A helix that mixes charged side chains with exposed hydrophobic ones poses a double problem: a binder must cover the greasy patches while offering partners to the polar groups it takes away from water. The largely helical site considered here, on a tail fiber assembly protein from Yersiniaceae, is such a surface, and the binder is an antibody Fv. All structures and outcomes below are computed predictions, untested by experiment.

Target: MYQRALAGDYGVVSVCPDDGNYYEWDCSGWVLARTHAELEQEADEYKKANLLTLAAEAIAPLQDAVDLAIATDSEKELITAWKKYRVLLMKIDIAQSPDIIWPVVPE

Starting design: VH: QVQLVQSGAEVKKPGSSVKVSCKASGYTSTYLPINWVRQAPGQGLEWMGWIYPDDGITYYNPKFKGRVTITADKSTSTAYMELSSLRSEDTAVYYCARQGRFGALGYWGQGTTVTVSS VL: DIVMTQSPDSLAVSLGERATINCRSSQSLLTDLGSNYLEWYQQKPGQPPKLLIYKASNRASGVPDRFSGSGSGTDFTLTISSLQAEDVAVYYCFHKRSFPETFGGGTKVEIK

Co-folded model of the target and the binder:
């Protein structure tokens, strides 16, 4: 439901464009504040940060096991996979949004 | 405009499970994660975890270790949080929140009260 | 885990006066890209939280300009420059620098 609260106009309700862009109300109408492309780039930037954090959390205990010389062969394979994943994430250029190919999360 | 509508209040016995739903009303982006946050009576906010609905990637707060499962159904624009082995201290209001700009929790559901009573 | 400590626990301020809420993190929230992953939320009784500030200092859409966020690293401040009646709420800081993401304990703001 859309309303013009600031204008006090009850006869006509101006509807925000539904084209995937972000708009703000400026007292006379909806004004483009962020394009869909800008919003998608912001989302991809946050996703990269989130996945880098996920990788760091996955690597830490595996690295401890390696450092203590108690890592199993599967843990050694897994830490290698997570480290490769982190390298691929770090190489992602957010300017390429939305054409980013996200690496597959290790199992 | 995005609205998140959650399932209704629940009363549960200790040891049981609860599954709370969060349906996006209107347009929603599936490339942004859905978070779950709870608030016990008179207490602060507690982050439980998130899911990326597009690819199913999740992260759970270790405090809930193994008791929380977050899922999503893209076809219905609905996320779910299931909390198992309920205890009385799990009595809380459970919120879903969708991340927006730079991951900030810009959109919140109305909350679902879960009461665990012996 | 990063511990978020808010002060004060409660605050009574006269209408039109300045309210200042502090948040301290046990570890830096500043990223290598120069952004602080710190947010502020307002929660009124019986309502879900509402986003006020993201990245420490950016106001969310529709948030009045009397709300401002400042600080970097481990020390952050939410300022309400001229408290209004509708600003009575509990205010929470929240970090997303690492996992788990954690909220501060909250600051209850009341009218004198």
């Amino acid at each position: 439901m859309y309303q013009r609260a600031l204008a006090g106009d009850y006869g006509v309700v101006s509807v925000c464009p539904d084209d995937g862009n972000y708009y703000e109300w400026d007292c006379s109408g909806w004004v483009l504040a962020r394009t869909h492309a800008e919003l998608e780039q912001e989302a991809d930037e946050y996703k990269k940060a989130n996945l880098l954090t996920l990788a760091a959390e996955a690597i830490a205990p595996l690295q401890d096991a390696v450092d203590l010389a108690i890592a199993t062969d599967s843990e050694k394979e897994l830490i290698t996979a997570w480290k490769k994943y982190r390298v691929l994430l770090m190489k992602i250029d957010i300017a390429q949004s939305p054409d980013i190919i996200w690496p597959v999360v290790p199992e | 405009q995005v609205q998140l509508v959650q399932s209704g209040a629940e009363v549960k016995k200790p040891g049981s499970s609860v599954k709370v739903s969060c349906k996006a009303s209107g347009y929603t982006s599936t490339y942004l994660p859905i978070n779950w946050v709870r608030q016990a009576p008179g207490q602060g906010l507690e982050w439980m975890g998130w899911i990326y609905p597009d690819d199913g990637i999740t992260y759970y707060n270790p405090k809930f270790k193994g008791r929380v499962t977050i899922t999503a159904d893209k076809s219905t624009s609905t996320a779910y949080m299931e909390l198992s082995s309920l205890r009385s201290e799990d009595t809380a209001v459970y919120y879903c929140a969708r991340q927006g700009r730079f991951g900030a929790l810009g959109y919140w559901g109305q909350g679902t009260t879960v009461t665990v009573s012996s | 885990d990063i511990v978020m400590t808010q002060s004060p626990d409660s605050l009574a301020v006269s209408l039109g006066e300045r309210a200042t809420i502090n948040c301290r993190s046990s570890q830096s929230l500043l990223t290598d890209l120069g952004s602080n992953y710190l947010e502020w939320y307002q929660q009124k009784p019986g309502q879900p939280p509402k986003l006020l500030i993201y990245k420490a200092s950016n106001r969310a859409s529709g948030v009045p300009d009397r709300f401002s966020g400042s600080g970097s690293g481990t020390d952050f401040t939410l300022t309400i420059s001229s408290l209004q009646a509708e600003d009575v709420a509990v205010y929470y800081c929240f970090h997303k620098r690492s996992f788990p993401e954690t909220f501060g304990g909250g600051t209850k703001v009341e009218i004198k």

Binder residues carry H: for the heavy chain or L: for the light chain, and target residues have no prefix. Numbering is sequential along each chain and follows no antibody scheme.

In the starting model, CDR-H2 lies along the helix, with H:W50 and H:Y52 at N50, H:D55 paired with K47, H:I57 against L51 and V105, and H:Y59 on L54. From CDR-H3, H:Q99 hydrogen bonds to Y46 and H:R101 pairs with E42. This is the initial running best.

Design 1 combines W to Y at position H:50, F to W at position H:102 and S to N at position L:98. The predicted effect on binding is strongly negative. Beforehand, H:W50 rests on N50, H:F102 lies against E42 and L:S98 grazes T53. Afterwards the binder cannot be placed reliably. Resizing the aromatic rings may spoil their fit, but the mutations cannot be judged separately.

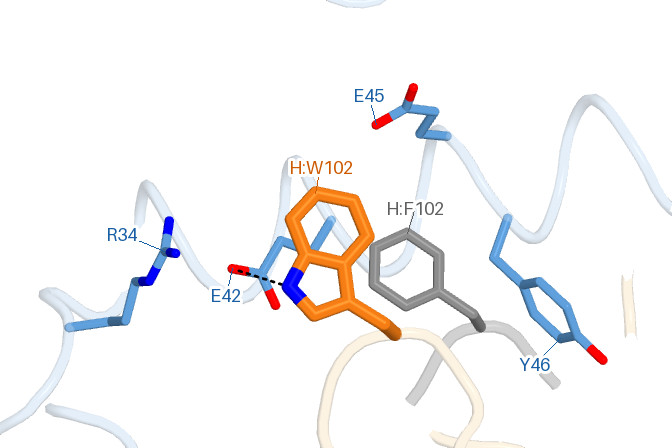
F to W at position H:102 near R34, E42, E45 and Y46, with the old side chain gray, the new one orange and target residues blue. In every panel, a dashed line is a polar contact in that particular model; the description keeps to bonds found in a majority of the models.

In design 2, Y to F at position H:59 with K to M at position L:96 is predicted to strongly disfavor binding. The tyrosine originally covers L54, and the lysine just reaches Y46. The replacements keep similar bulk while removing a hydroxyl and a charge, so polarity may matter, although no trustworthy pose remains to show how.

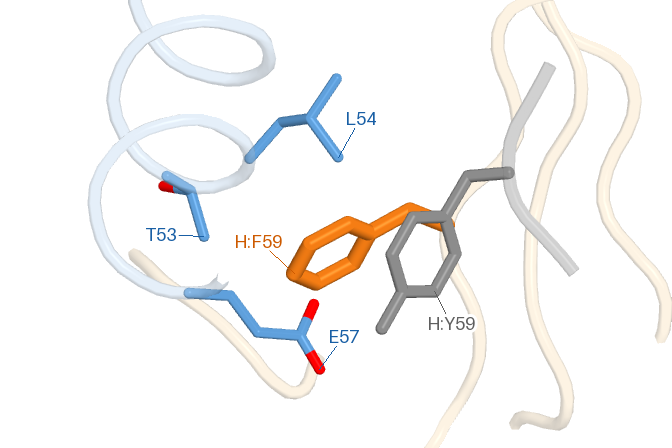
Y to F at position H:59, beside T53, L54 and E57.

Bearing only K to S at position L:96, design 3 is expected to bind with about unchanged strength. Lysine and serine both merely brush Y46, which suggests that the long, charged side chain adds little here. The starting design remains the running best.

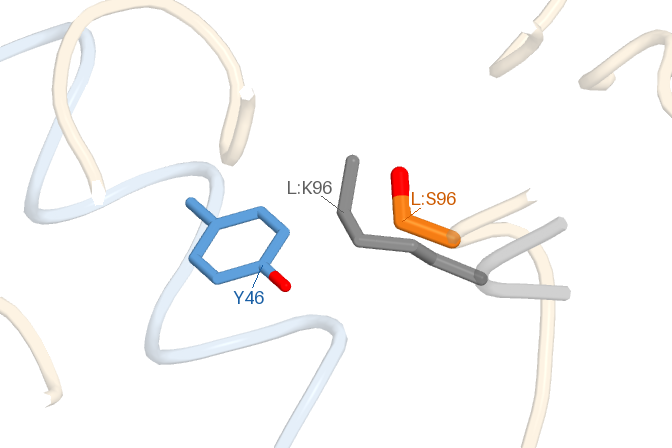
K to S at position L:96, beside Y46.

Design 4 makes Y to R at position H:52 and I to K at position H:57. Its predicted binding is far worse than that of the running best. H:Y52 normally lies along K47 and hydrogen bonds to N50, while H:I57 meets L51 and V105. The new pose is uncertain, but positive charges beside a lysine and on a hydrophobic patch are plausible liabilities.

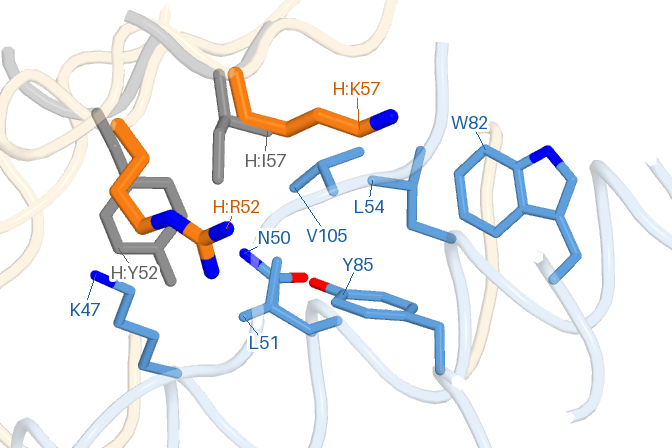
Y to R at position H:52 and I to K at position H:57, laid onto the earlier pose near K47, N50, L51 and V105.

Design 5 pairs P to W at position H:33 with W to N at position H:50, and the computed effect on binding is strongly negative. The proline only skims Y46, whereas the original tryptophan sits against N50. No dependable pose emerges. A bulky ring at H:33 may crowd the helix, and asparagine at H:50 offers much less packing surface.

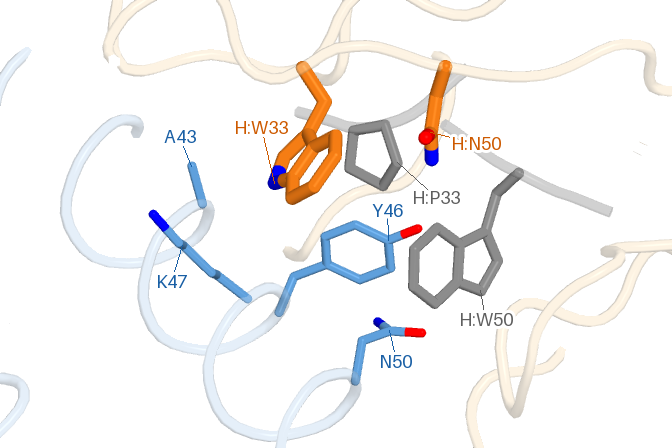
P to W at position H:33 and W to N at position H:50, with A43, Y46, K47 and N50.

In design 6, D to F at position H:55 with K to R at position L:96 strongly disfavors modelled binding. Arginine keeps the charge of a residue at the fringe of Y46, but phenylalanine cannot reproduce the aspartate's salt bridge to K47. That loss is a reasonable suspect, though the new complex is too uncertain to inspect.

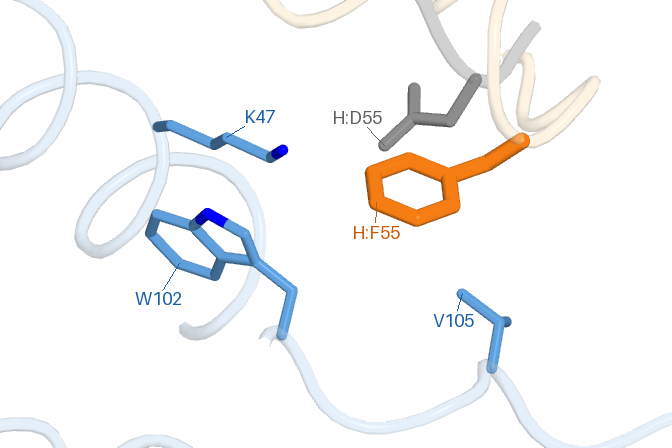
D to F at position H:55, near K47, W102 and V105.

Bearing D to W at position H:55 and S to A at position L:61, design 7 is predicted to bind far less strongly. It gives up both the carboxylate that pairs with K47 and the serine that hydrogen bonds to Y22, and it finds no convincing placement. Either loss could contribute.

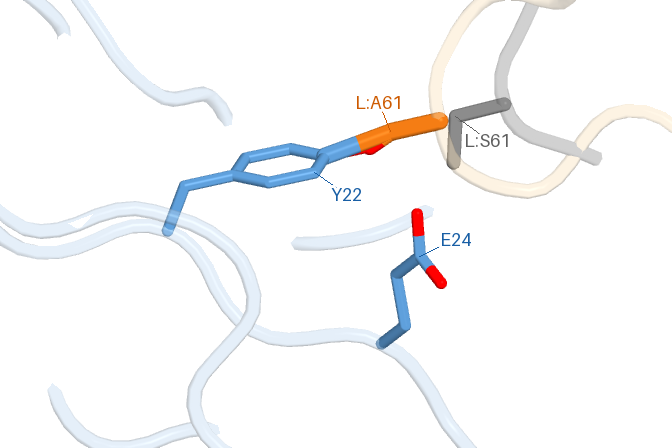
S to A at position L:61, near Y22 and E24.

After P to V at position H:33 and F to S at position L:99, the computed binding of design 8 is worse than that of the running best. H:P33 has only a glancing contact with Y46, but L:F99 spreads across T53, L54 and E57. Serine may be too small and polar to cover that stretch, although the unreliable pose leaves the cause open.

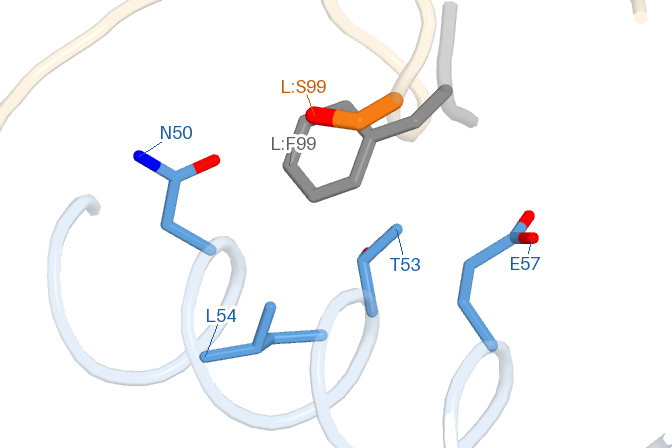
F to S at position L:99, laid onto the earlier pose beside N50, T53, L54 and E57.

Design 9 changes T to L at position H:28, and the predicted effect on binding is positive. Threonine has no lasting target contact, whereas leucine settles against E40, probably using the nonpolar stem of the glutamate. The pose shifts: H:Y31 gains a hydrogen bond to D44, H:Y59 gains one to E57, and L:F99 trades L54 for N50. The hydrogen bonds from H:Q99 to Y46 and from L:S61 to Y22 disappear. The benefit belongs to this mutation, though it may act partly through the rearrangement. Design 9 becomes the running best.

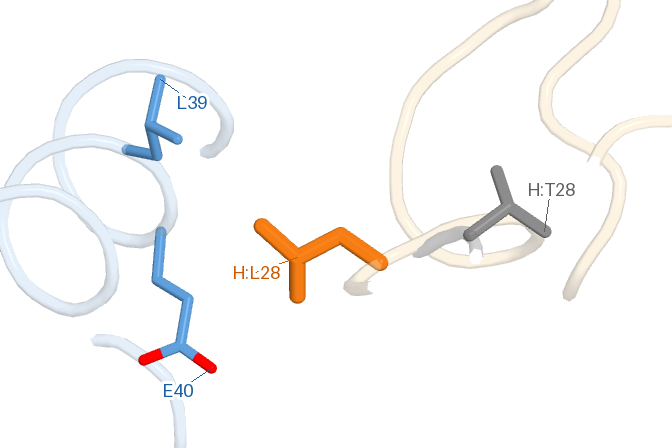
T to L at position H:28 near L39 and E40, with the old binder laid onto the new pose.

In design 10, Y to N at position H:27 with D to N at position H:55 is expected to strongly disfavor binding. H:27 loses its packing against the target's Y2 and H36, and neutral H:N55 hardly reaches K47. As the binder shifts, H:D54 takes over the K47 salt bridge and L:S61 returns to Y22, but the links from H:L28 to E40, H:Y31 to D44 and H:R101 to E42 break. The new contacts apparently cannot compensate.

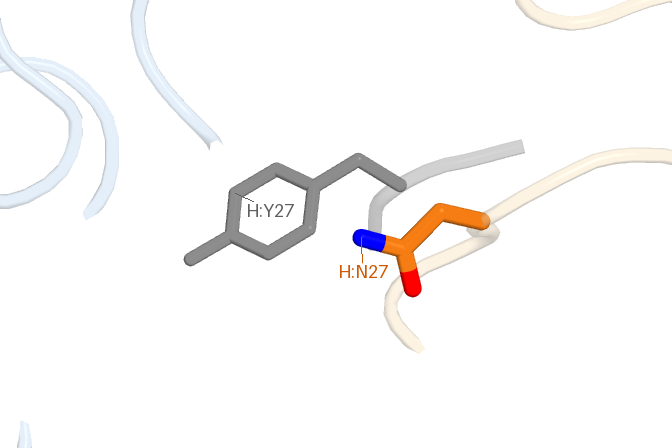
Y to N at position H:27, with the old binder laid onto the new pose and no target residue near enough to draw.

Bearing Y to D at position H:59 and K to R at position L:96, design 11 is modelled to bind far less strongly. Aspartate still touches L54, but it puts a negative charge near E57, where tyrosine offers a hydrogen bond. L:96 goes from packing against Y46 to hydrogen bonding with it, while a shift pulls H:L28 and H:Y31 off E40 and L:F99 off N50. Repulsion and lost packing likely outweigh the new bond.

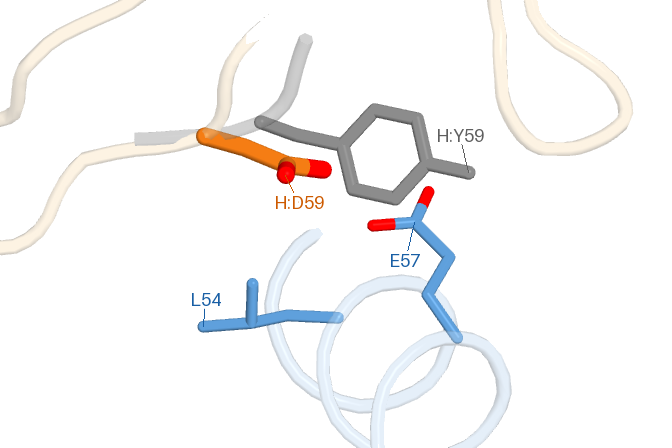
Y to D at position H:59, beside L54 and E57.

After R to Y at position H:101, the predicted binding of design 12 is on par with that of the running best. Arginine's contact with L39 and salt bridge to E42 give way to a hydrogen bond to Y22. In the shifted pose, L:Y54 bonds to R34, H:Y31 switches from D44 to E40, and H:L28 leaves E40. Gains and losses seem to cancel, and design 9 stays.

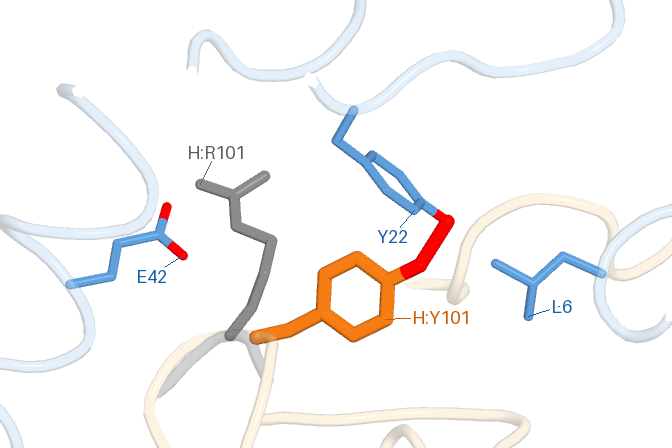
R to Y at position H:101 near L6, Y22 and E42, with the old binder laid onto the new pose.

Design 13 combines D to E at position H:55, R to Y at position H:101 and K to S at position L:96. The computed effect on binding is positive. Glutamate preserves the K47 salt bridge with a longer reach, H:Y101 lies against R34 instead of L39 and E42, and L:S96 keeps the Y46 packing while adding a backbone hydrogen bond. A shift brings H:V2 and H:Y107 onto Y22 and H:F102 onto E45, at the cost of H:I57's contact with L51 and L:E101's bond to Y46. The H:101 and L:96 mutations are each neutral alone in earlier designs, so the gain could come from the glutamate or from the combination. All three pass into the new running best.

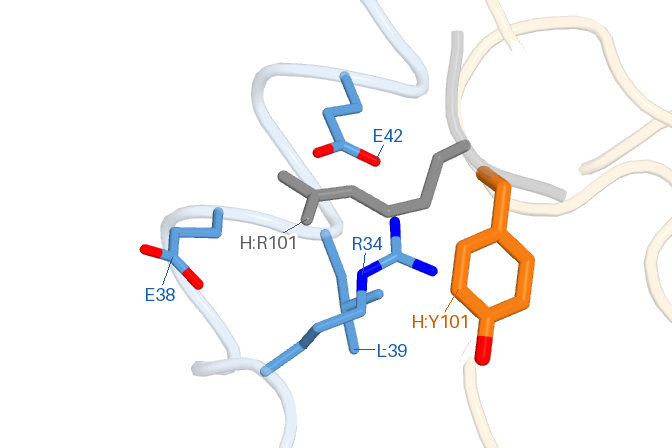
R to Y at position H:101, among R34, E38, L39 and E42.

In design 14, Y to R at position L:37 with F to L at position L:99 is predicted to favor binding. Arginine retains the tyrosine's packing against Y46 and adds a salt bridge to E42, the former partner of H:R101. Leucine keeps N50 and T53 but lets go of L54 and E57. Pairing E42 again is an attractive explanation, but the binder adopts a different pose and neither mutation is tested alone. Both are kept, making this the running best.

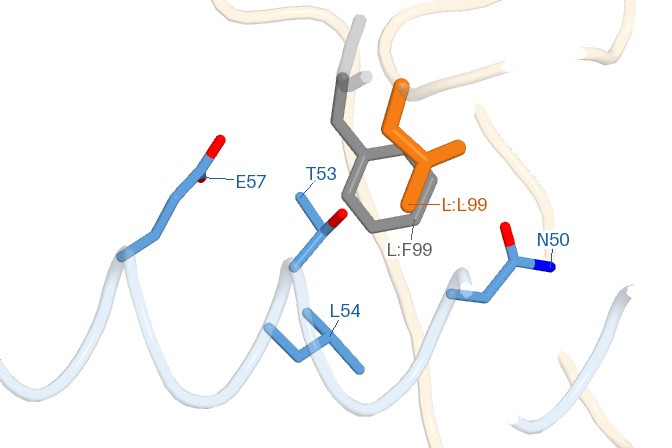
F to L at position L:99, beside N50, T53, L54 and E57.

Bearing S to G at position H:29 and I to V at position H:57, design 15 is expected to bind less strongly. H:29 has no stable target contact in either form, and valine still meets L51 and V105. A shift removes the hydrogen bond from H:W50 to Y46, yet also relieves the like-charge approach of L:D32 to E45, so the contacts give no clear explanation.

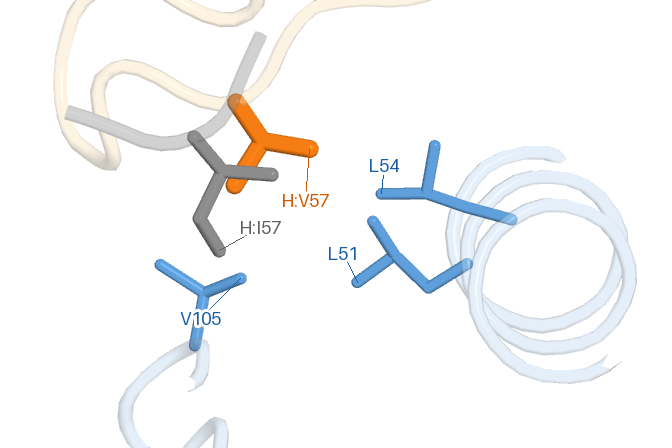
I to V at position H:57, near L51, L54 and V105.

After S to G at position H:29 alone, the modelled binding of design 16 is on par with that of the running best, which is retained. The position still does not engage the target, and a shift that adds contacts to Y22 and E38 brings no evident benefit. This points to valine as the likely liability in design 15, perhaps because it fills the hydrophobic patch less fully.

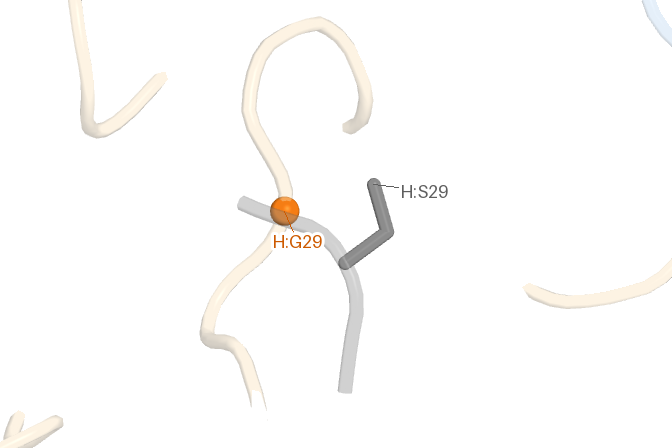
S to G at position H:29, with no target residue close enough to draw.

The overall best is design 14, predicted to bind far better than the start and with a confidently modelled interface. Its new residues are H:L28, H:E55, H:Y101, L:R37, L:S96 and L:L99.

Final design: VH: QVQLVQSGAEVKKPGSSVKVSCKASGYLSTYLPINWVRQAPGQGLEWMGWIYPDEGITYYNPKFKGRVTITADKSTSTAYMELSSLRSEDTAVYYCARQGYFGALGYWGQGTTVTVSS VL: DIVMTQSPDSLAVSLGERATINCRSSQSLLTDLGSNRLEWYQQKPGQPPKLLIYKASNRASGVPDRFSGSGSGTDFTLTISSLQAEDVAVYYCFHSRSLPETFGGGTKVEIK

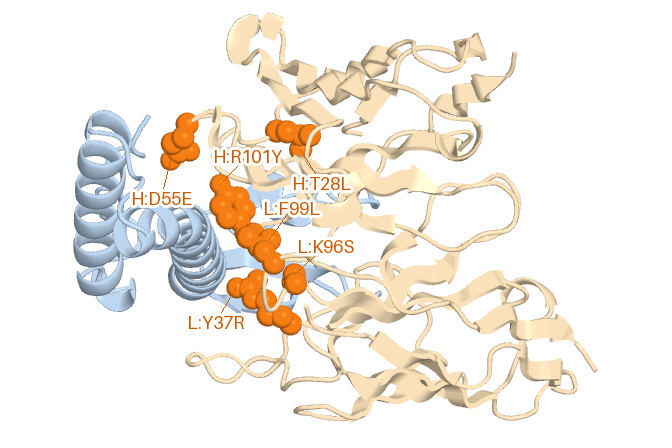
The whole final complex, with the target pale blue, the binder pale orange and side chains that differ from the start as orange spheres.

Against this target, the predictions favor a CDR-H2 that matches the helix closely: tryptophan at H:50 for Y46 and N50, tyrosine at H:52 for K47 and N50, a carboxylate at H:55 for K47, isoleucine at H:57 for L51 and V105, and tyrosine at H:59 for L54 and E57. In the preferred model, H:Q99 and L:E101 give Y46 polar partners, H:Y31 bonds to D44 and W102, and positive L:R37 and L:K55 meet E42. Aromatic H:Y101 and H:F102 cover L39, while L:L99 covers N50 and T53. Leucine at H:28 is favored when introduced, although its E40 contact is not prominent in the final pose.

The predictions disfavor designs that remove the charge at H:55, place an acid at H:59, put positive charges at H:52 and H:57, or shrink H:50 or H:57. These warnings come from combined mutations, so they are best read as patterns: keep the hydrophobic patches well covered, and give K47 and E42 partners of opposite charge.